Antibody variants against a Crp/Fnr family regulator

The target is a Crp/Fnr family transcriptional regulator from Oscillatoriales.

Target sequence: MTSTNVNSTTLSLEKIVERIFAFRQITPIDRELLKTVLLSKDSFTSQDHSQINRVYEGVRSGTIWVIKDEK

Starting antibody Fv, numbered sequentially along each chain: VH: QVQLQQSGPRLVRPSQTLSLTCAISGDSISRLGILWSWIRQSPSRGLEWLGQTLVYVGVFNEYAVSVKSRITVNPDTSRNQFTLQLNSVTPEDTALYYCARPGESSRPHALAYWGQGTLVTVSS VL: QSALTQPASVSGSPGQSITISCTGTSSDIGNLNTVTWYQQHPDKAPKVLLYYVNNRPSGVSSRFSGSKSGNTASLTISGLQAEDQADYHCSSFARGSGIVFGGGTKLTVL

Predicted structure:
């Protein structure tokens, strides 16, 4: 219902990254949220780069699992 | 220095697929926060953004509504390049095609680096 | 149809100032500061003149300046020179639609 609208309009990169590290995984839903947030940005800040790099290093090191879509 | 080198056929028949490649030197397609774009230019419609790819944790693509049903942009990290595929072309797809990259990630929509351009003619 | 509206052509004499307009909507120019101006000479790729409405990249003359009011952005070229004869394009980010361009303006230096 209306909760979906609040999540999609107020969702921040920081909140998505917090969830990823709390559960040590990137799910298909996380991928959609990342797509929405990253592609809607009019600029990438140094803080954004830090958050992006944090996830990248987590995946590369094996700390974060990437959960793939079905088929 | 960042350079974008385009390649692909210049004549395509109607209903076929237009395929172009943009090879990147002096940079990496995986550079964080960089959106890699395809743009075309025609006398009747001017400059038209077609789509972009962001390589981050996986691949995120966005396409212009006008071509969304026919377009695919594929990054290839092993070859440091990205491709444009436009299906079911018509003569209206005749244009000068460019790949492009922003100058800095802090201004992701200001395209500072452009390929040399490829004039693609769609004709029987 | 171009998403952003520019005059088809403008002209000026050397030394004069000219202004090129770029009109969009609240969803691209009005509520965002992502206007980019490009200069394009014949047979060349576009070159960024201004980004974020009025920021000049290194190497671009201070004769080029930009502004925005409401849904209209403006490029001003002062001290017009023969080499300024080119096509000028505006663009902006439009949330949900990606990058949108104006139709382009041909500048003739008389």
């Amino acid at each position: 219902m209306t909760s979906t609208n609040v999540n999609s309009t107020t969702l921040s990169l920081e909140k998505i990254v917090e969830r990823i590290f709390a559960f040590r995984q990137i799910t298909p839903i996380d991928r959609e949220l990342l797509k929405t947030v990253l592609l809607s940005k009019d600029s990438f800040t140094s803080q954004d780069h830090s958050q992006i790099n944090r996830v990248y290093e987590g995946v590369r090191s094996g700390t974060i699992w990437v959960i793939k879509d079905e088929k | 220095q960042v350079q974008l080198q385009q390649s692909g056929p210049r004549l395509v028949r109607p209903s076929q697929t237009l395929s172009l490649t943009c090879a990147i030197s002096g940079d990496s397609i995986s550079r964080l926060g960089i959106l890699w774009s395809w743009i075309r230019q025609s006398p009747s419609r001017g400059l038209e953004w077609l789509g972009q790819t962001l390589v981050y944790v996986g691949v995120f693509n966005e396409y212009a509504v006008s071509v969304k049903s026919r377009i695919t942009v594929n990054p290839d990290t092993s070859r440091n390049q990205f491709t444009l595929q436009l299906n079911s072309v018509t003569p209206e797809d005749t244009a000068l095609y460019y790949c492009a990259r922003p100058g800095e990630s802090s201004r992701p929509h200001a395209l500072a680096y452009w390929g040399q351009g490829t004039l693609v003619t769609v004709s029987s | 149809q171009s998403a952003l509206t520019q005059p088809a052509s403008v002209s000026g004499s050397p030394g004069q100032s000219i202004t090129i307009s770029c009109t969009g909507t609240s969803s691209d120019i009005g509520n965002l500061n992502t206007v980019t101006w490009y200069q394009q000479h014949p047979d060349k790729a576009p070159k960024v003149l201004l980004y974020y409405v009025n920021n000049r990249p290194s190497g671009v003359s201070s004769r080029f300046s930009g502004s925005k009011s409401g849904n209209t952005a403006s490029l001003t070229i002062s001290g017009l020179q023969a080499e300024d004869q080119a096509d000028y394009h505006c663009s902006s980010f439009a949330r949900g639609s990606g990058i949108v361009f104006g139709g382009g303006t041909k500048l003739t230096v008389l």

All structures and outcomes here are computed predictions, not laboratory measurements.

The first trial is heavy Asn61Tyr, and what it does, basically, is sharply reduce predicted binding. In CDR-H2, Asn61 hydrogen-bonds to target Lys35 through its backbone. Tyrosine could in principle do the same, and the variant has no reliable pose, so the contacts leave the loss unexplained. The starting design remains the baseline.

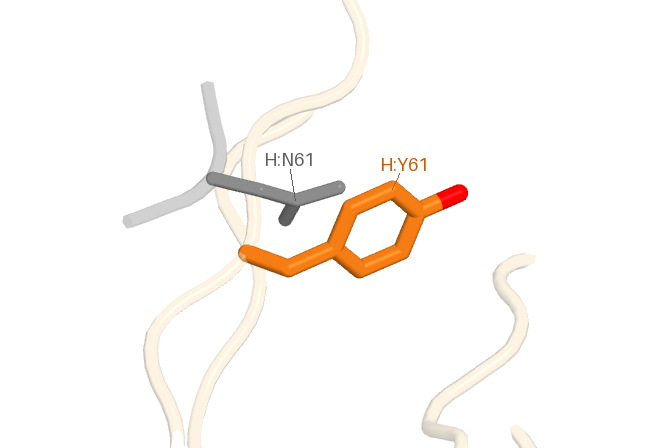
Heavy Asn61Tyr, with the old side chain gray and the new one orange; target residues, blue in close-ups, are too distant to appear here. Here and below, any dashes link polar atoms that lie close in one sampled model; only those that persist from model to model count as bonds in the text.

Heavy Tyr56Phe/Gly58Glu/His109Leu seems to diminish predicted affinity. In the baseline, Tyr56 rests against target Leu38, Ile52 and Val55, Gly58 grazes target Arg31, and His109 hydrogen-bonds to the backbone of target Lys41. The mutations remove two polar groups and add a charge, but with no dependable pose, none can be singled out.

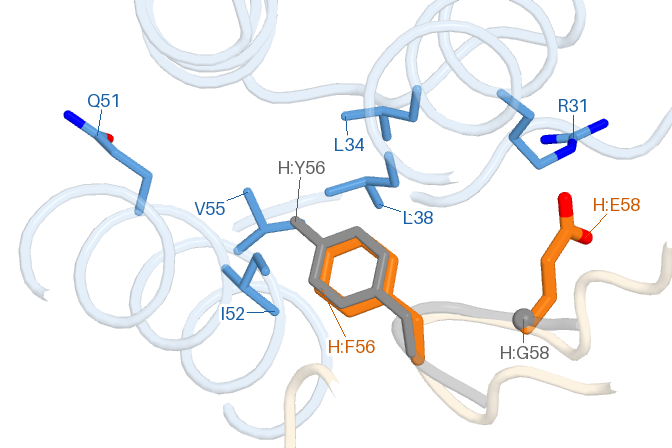
Heavy Tyr56Phe/Gly58Glu with target Arg31, Leu38, Ile52 and Val55.

Heavy Leu35Val/Leu54Lys/Tyr56His probably impairs binding severely, going by the prediction. The original residues face a hydrophobic patch comprising target Leu38, Leu39, Phe44, Ile52 and Val55. Lysine and histidine may be too polar for it, though the mutations come together and their new contacts are uncertain.

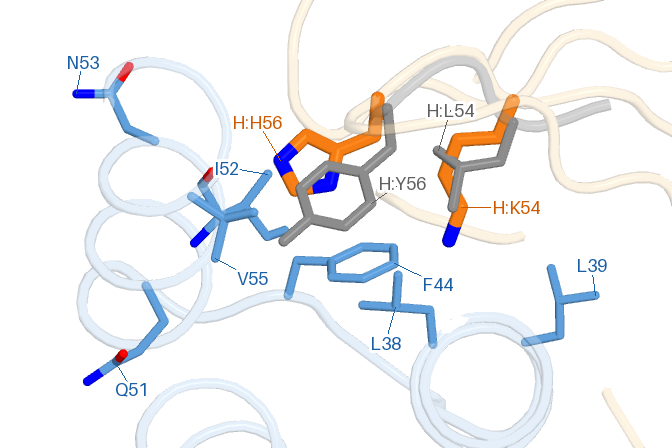
Heavy Leu54Lys/Tyr56His laid onto the baseline pose, with target Leu38, Leu39, Ile52 and Val55.

With heavy Gly58Ala, the antibody is expected to bind far less avidly than the baseline. Gly58 only brushes target Arg31, and the variant cannot be placed confidently. CDR-H2 may rely on glycine's backbone freedom, although the earlier combination containing the larger glutamate loses less, which argues against simple crowding.

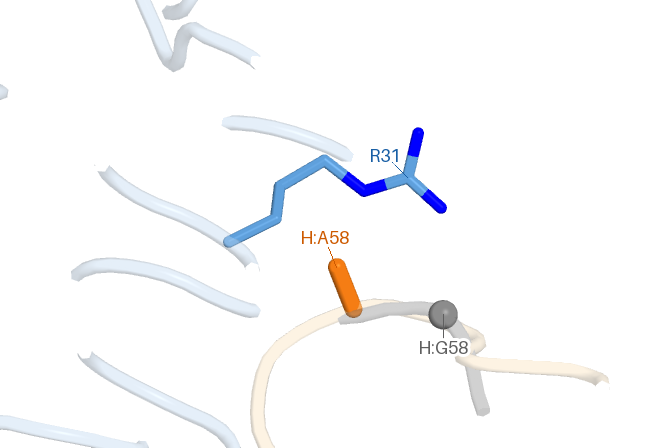
Heavy Gly58Ala beside target Arg31.

For heavy Leu32Phe/Leu35Phe with light Phe93Leu, the computed verdict is strongly detrimental. Heavy Leu32 originally meets target Ile52 and Asn53, heavy Leu35 skims target Leu39 and Phe44, and light Phe93 lies against target Ser40 and Asp42. Two new rings might crowd CDR-H1, but no trustworthy pose shows this, and the light mutation could also contribute.

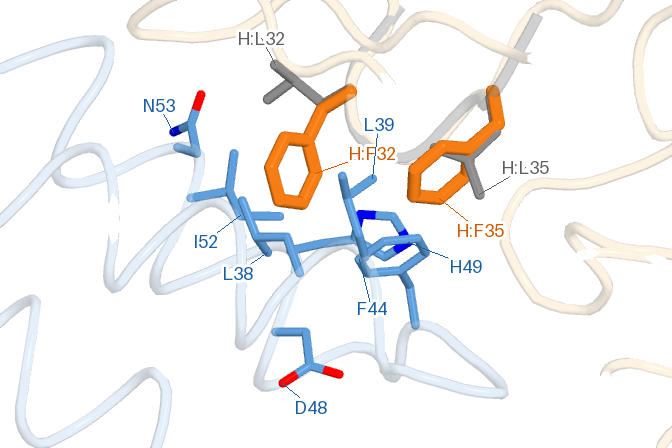
Heavy Leu32Phe/Leu35Phe laid onto the baseline pose, with target Leu39, Phe44, Ile52 and Asn53.

What heavy Leu54Gly does is greatly reduce modelled binding. It deletes the side chain that covers target Leu38. The variant's placement is uncertain, but lost hydrophobic packing and a looser CDR-H2 are both plausible causes.

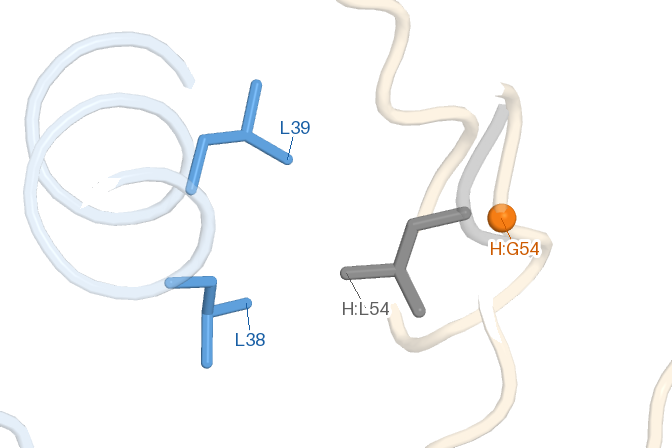
Heavy Leu54Gly laid onto the baseline pose, with target Leu38 and Leu39.

Heavy Pro108Arg seems to enhance predicted affinity greatly, and becomes the new baseline. The proline in CDR-H3 sits against the target loop at Asp42, Ser43 and Phe44. Arginine keeps those contacts and adds hydrogen bonds to the backbone of target Leu38 and Lys41. Its long, positively charged side chain likely suits the carbonyl oxygens exposed where the target helix ends.

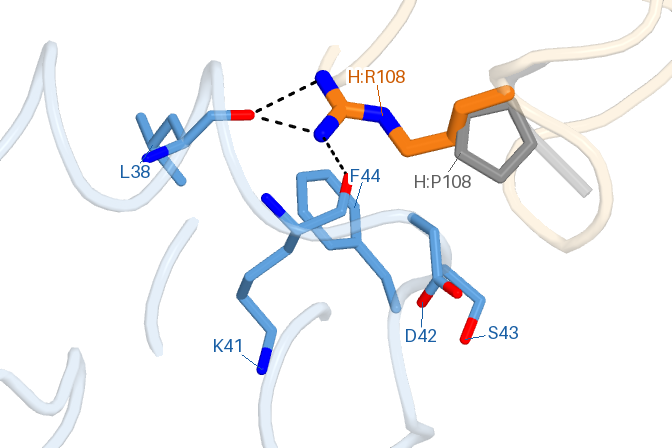
Heavy Pro108Arg with target Leu38, Lys41, Asp42, Ser43 and Phe44.

Heavy Val57Leu/Arg108Trp with light Phe93Tyr probably impairs binding, and the predicted loss is large. In the baseline, heavy Val57 touches target Ile26 and Val59, while light Phe93 touches target Asp42. Tryptophan is unlikely to reproduce arginine's hydrogen bonds, which makes it a suspect, but three simultaneous mutations and an unsettled pose leave the cause open.

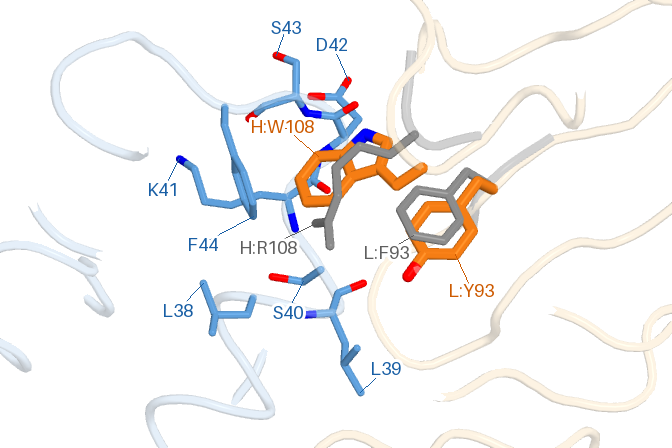
Heavy Arg108Trp and light Phe93Tyr laid onto the baseline pose, with target Leu38 through Phe44.

With heavy Tyr56Phe alone, the antibody is expected to bind less avidly than the baseline. Phenylalanine preserves the ring's packing against target Leu38, Ile52, Val55 and Tyr56, but loses the hydrogen bond to the backbone of target Ile52. Since the side chains differ only by a hydroxyl, that bond is the likely explanation.

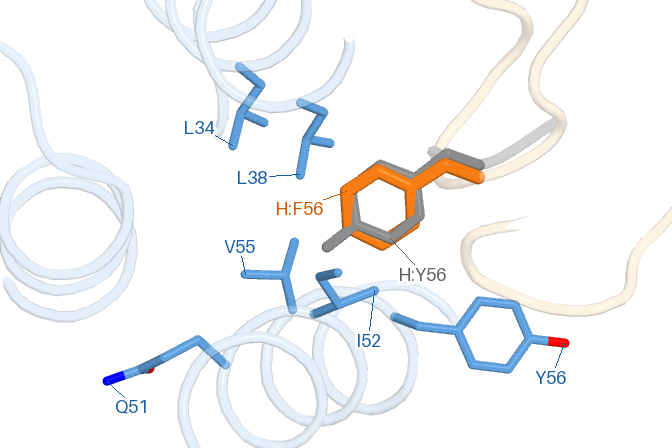
Heavy Tyr56Phe with target Leu38, Ile52, Val55 and Tyr56.

For heavy Tyr56Leu, the computed verdict is strongly detrimental. Leucine is still hydrophobic but has neither hydroxyl nor ring, and no convincing pose emerges. The steeper loss than with phenylalanine suggests that the ring matters in its own right.

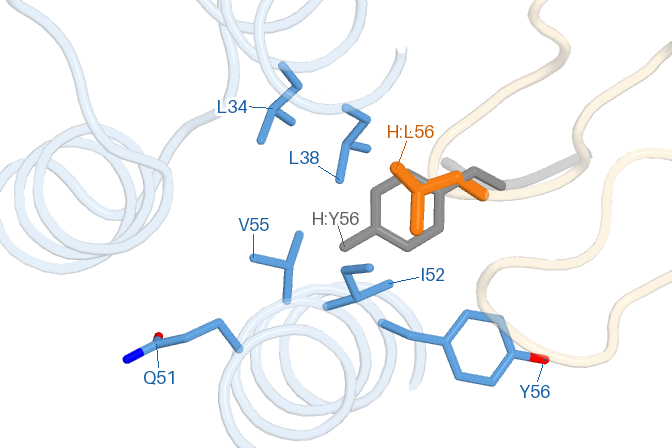
Heavy Tyr56Leu with target Leu38, Ile52, Val55 and Tyr56.

What light Leu32Gly does is boost predicted binding, so it joins heavy Arg108 in the baseline. This CDR-L1 leucine has no consistent target contact, and glycine only grazes target Asp42. The contacts do not explain the gain, though a shift in loop shape is possible.

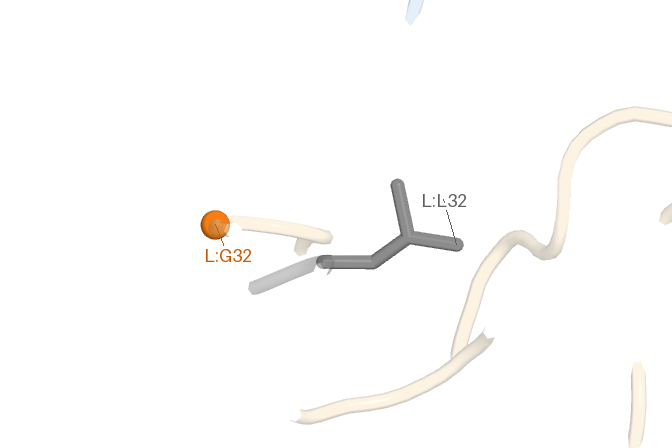
Light Leu32Gly, with no target residue close enough to draw.

Tried again on this baseline, heavy Tyr56Leu seems to diminish predicted affinity sharply. This time there is a pose to inspect: leucine scarcely reaches target Leu38, Ile52 and Tyr56, and both the Val55 contact and the hydrogen bond vanish. Heavy Phe60 also loses its contact with target Leu39. Leucine appears too short to span this surface.

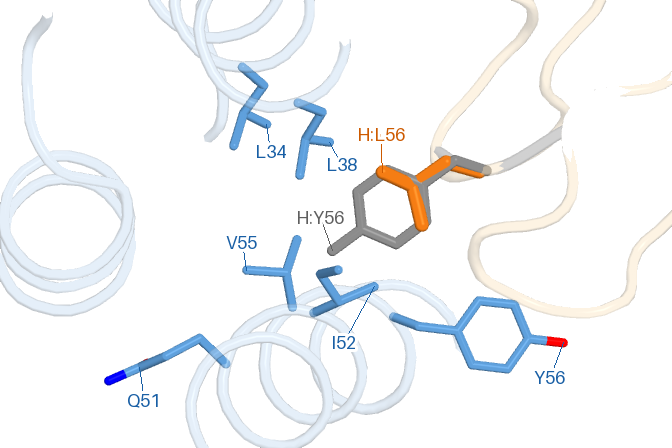
Heavy Tyr56Leu in the light Gly32 background, with target Leu38, Ile52, Val55 and Tyr56.

Heavy Tyr56Ile probably impairs binding, again by a large predicted margin. Its contacts cannot be assigned reliably, but isoleucine also lacks tyrosine's reach, flat face and hydroxyl. Hydrophobicity alone appears insufficient here.

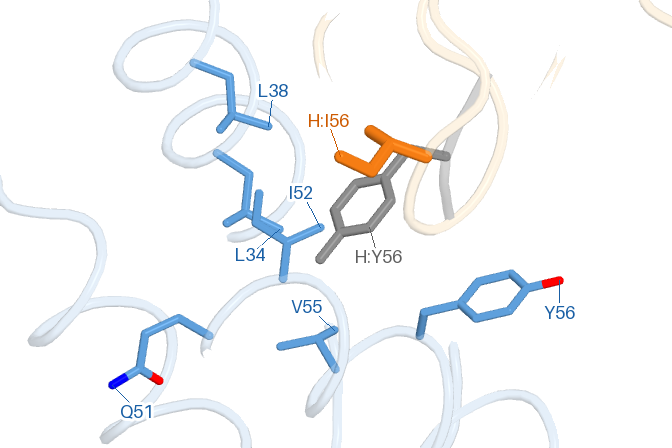
Heavy Tyr56Ile with target Leu38, Ile52, Val55 and Tyr56.

With heavy Leu32Met, the antibody is expected to bind less avidly than the baseline. Leucine lies against target Asn53 and Tyr56, whereas methionine meets target Ile52 and Tyr56. Elsewhere, heavy His109 gains a hydrogen bond to target Asp42, but heavy Phe60 leaves target Leu39 and heavy Ser105 loses its bond to target His49. The longer, more flexible side chain may shift how the antibody sits.

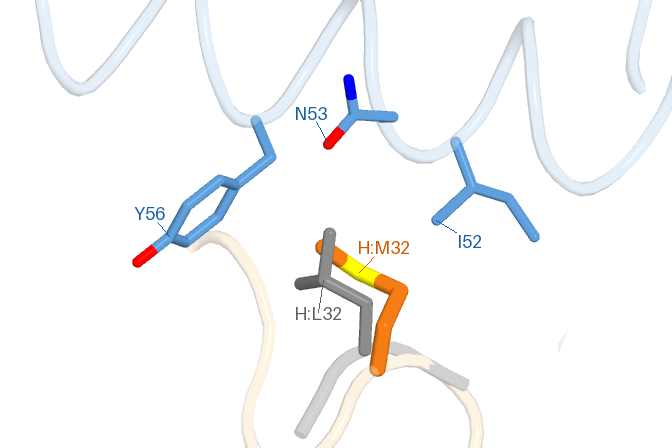
Heavy Leu32Met with target Ile52, Asn53 and Tyr56.

For heavy Leu32Asp, the computed verdict is strongly detrimental. There is no reliable pose, but a short, charged side chain is plausibly a poor substitute for leucine against target Asn53 and Tyr56, since burying a carboxylate strips it of water.

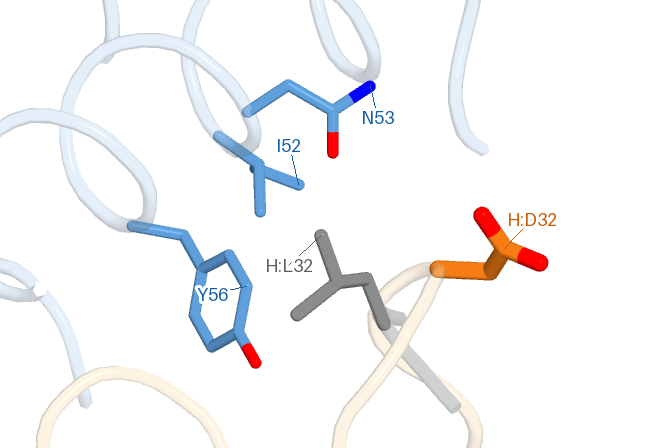
Heavy Leu32Asp with target Ile52, Asn53 and Tyr56.

What heavy Pro102Gly/Ser105Gly with light Gly32Leu does is boost predicted binding, and all three mutations are kept. Heavy position 105 trades a hydrogen bond to target His49 for a backbone-to-backbone bond with target Phe44. Heavy position 102 has no stable target contact before or after, and the restored light Leu32 grazes target Asp42 as glycine did.

Elsewhere, heavy His109 gains a bond to the backbone of target Lys41, and light Arg95 forms a salt bridge with target Asp42. Heavy Tyr56, Val57 and Phe60 lose contact with target Tyr56, Val59 and Arg31, respectively. The glycines may let CDR-H3 settle against the target loop, but no single mutation can take the credit.

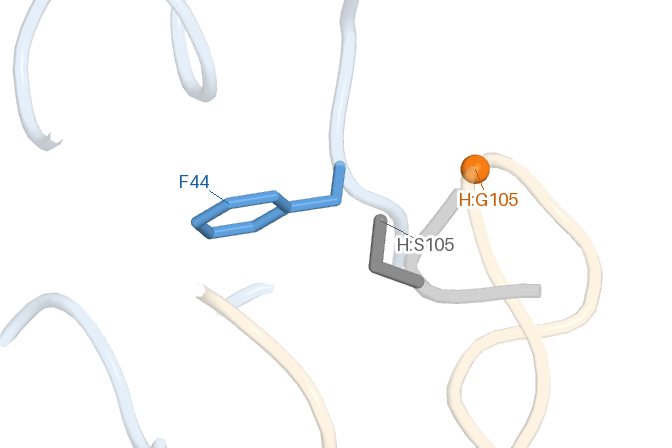
Heavy Ser105Gly beside target Phe44, with the previous antibody laid onto the new pose.

This last variant is the best overall, with a confidently modelled interface and far better predicted binding than the start. It carries heavy Pro102Gly/Ser105Gly/Pro108Arg and the original light chain.

Final sequence: VH: QVQLQQSGPRLVRPSQTLSLTCAISGDSISRLGILWSWIRQSPSRGLEWLGQTLVYVGVFNEYAVSVKSRITVNPDTSRNQFTLQLNSVTPEDTALYYCARGGEGSRRHALAYWGQGTLVTVSS VL: QSALTQPASVSGSPGQSITISCTGTSSDIGNLNTVTWYQQHPDKAPKVLLYYVNNRPSGVSSRFSGSKSGNTASLTISGLQAEDQADYHCSSFARGSGIVFGGGTKLTVL

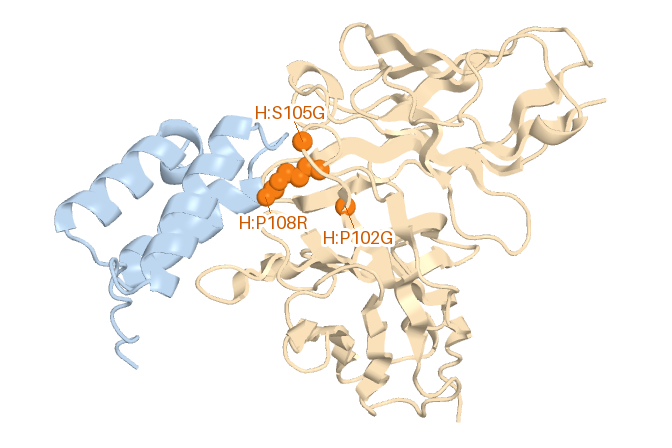
The final complex, target pale blue and antibody pale orange, with heavy Pro102Gly/Ser105Gly/Pro108Arg as orange spheres.

Against this target's helices, the predictions favor closely fitted hydrophobic side chains. Heavy position 56 does best with tyrosine, its ring covering target Leu38, Ile52 and Val55 and its hydroxyl reaching the backbone. Leucines are favored at heavy 32 and 54, while heavy Val57 and Phe60 extend the packing.

Along the target loop from Ser40 to Phe44, the predictions favor hydrogen bonds to the backbone. Arginine at heavy 108 gives the largest isolated gain, and heavy His109 and light Arg95 bond to the same stretch, the latter also pairing with target Asp42. Glycines at heavy 102 and 105 are supported only as part of a combination.

The predictions argue against removing the ring or hydroxyl of heavy Tyr56, stripping the side chain from heavy Leu54, or putting methionine or aspartate at heavy 32. They also disfavor heavy Gly58Ala and Asn61Tyr, a reminder that a position with little side-chain contact is not necessarily free to change.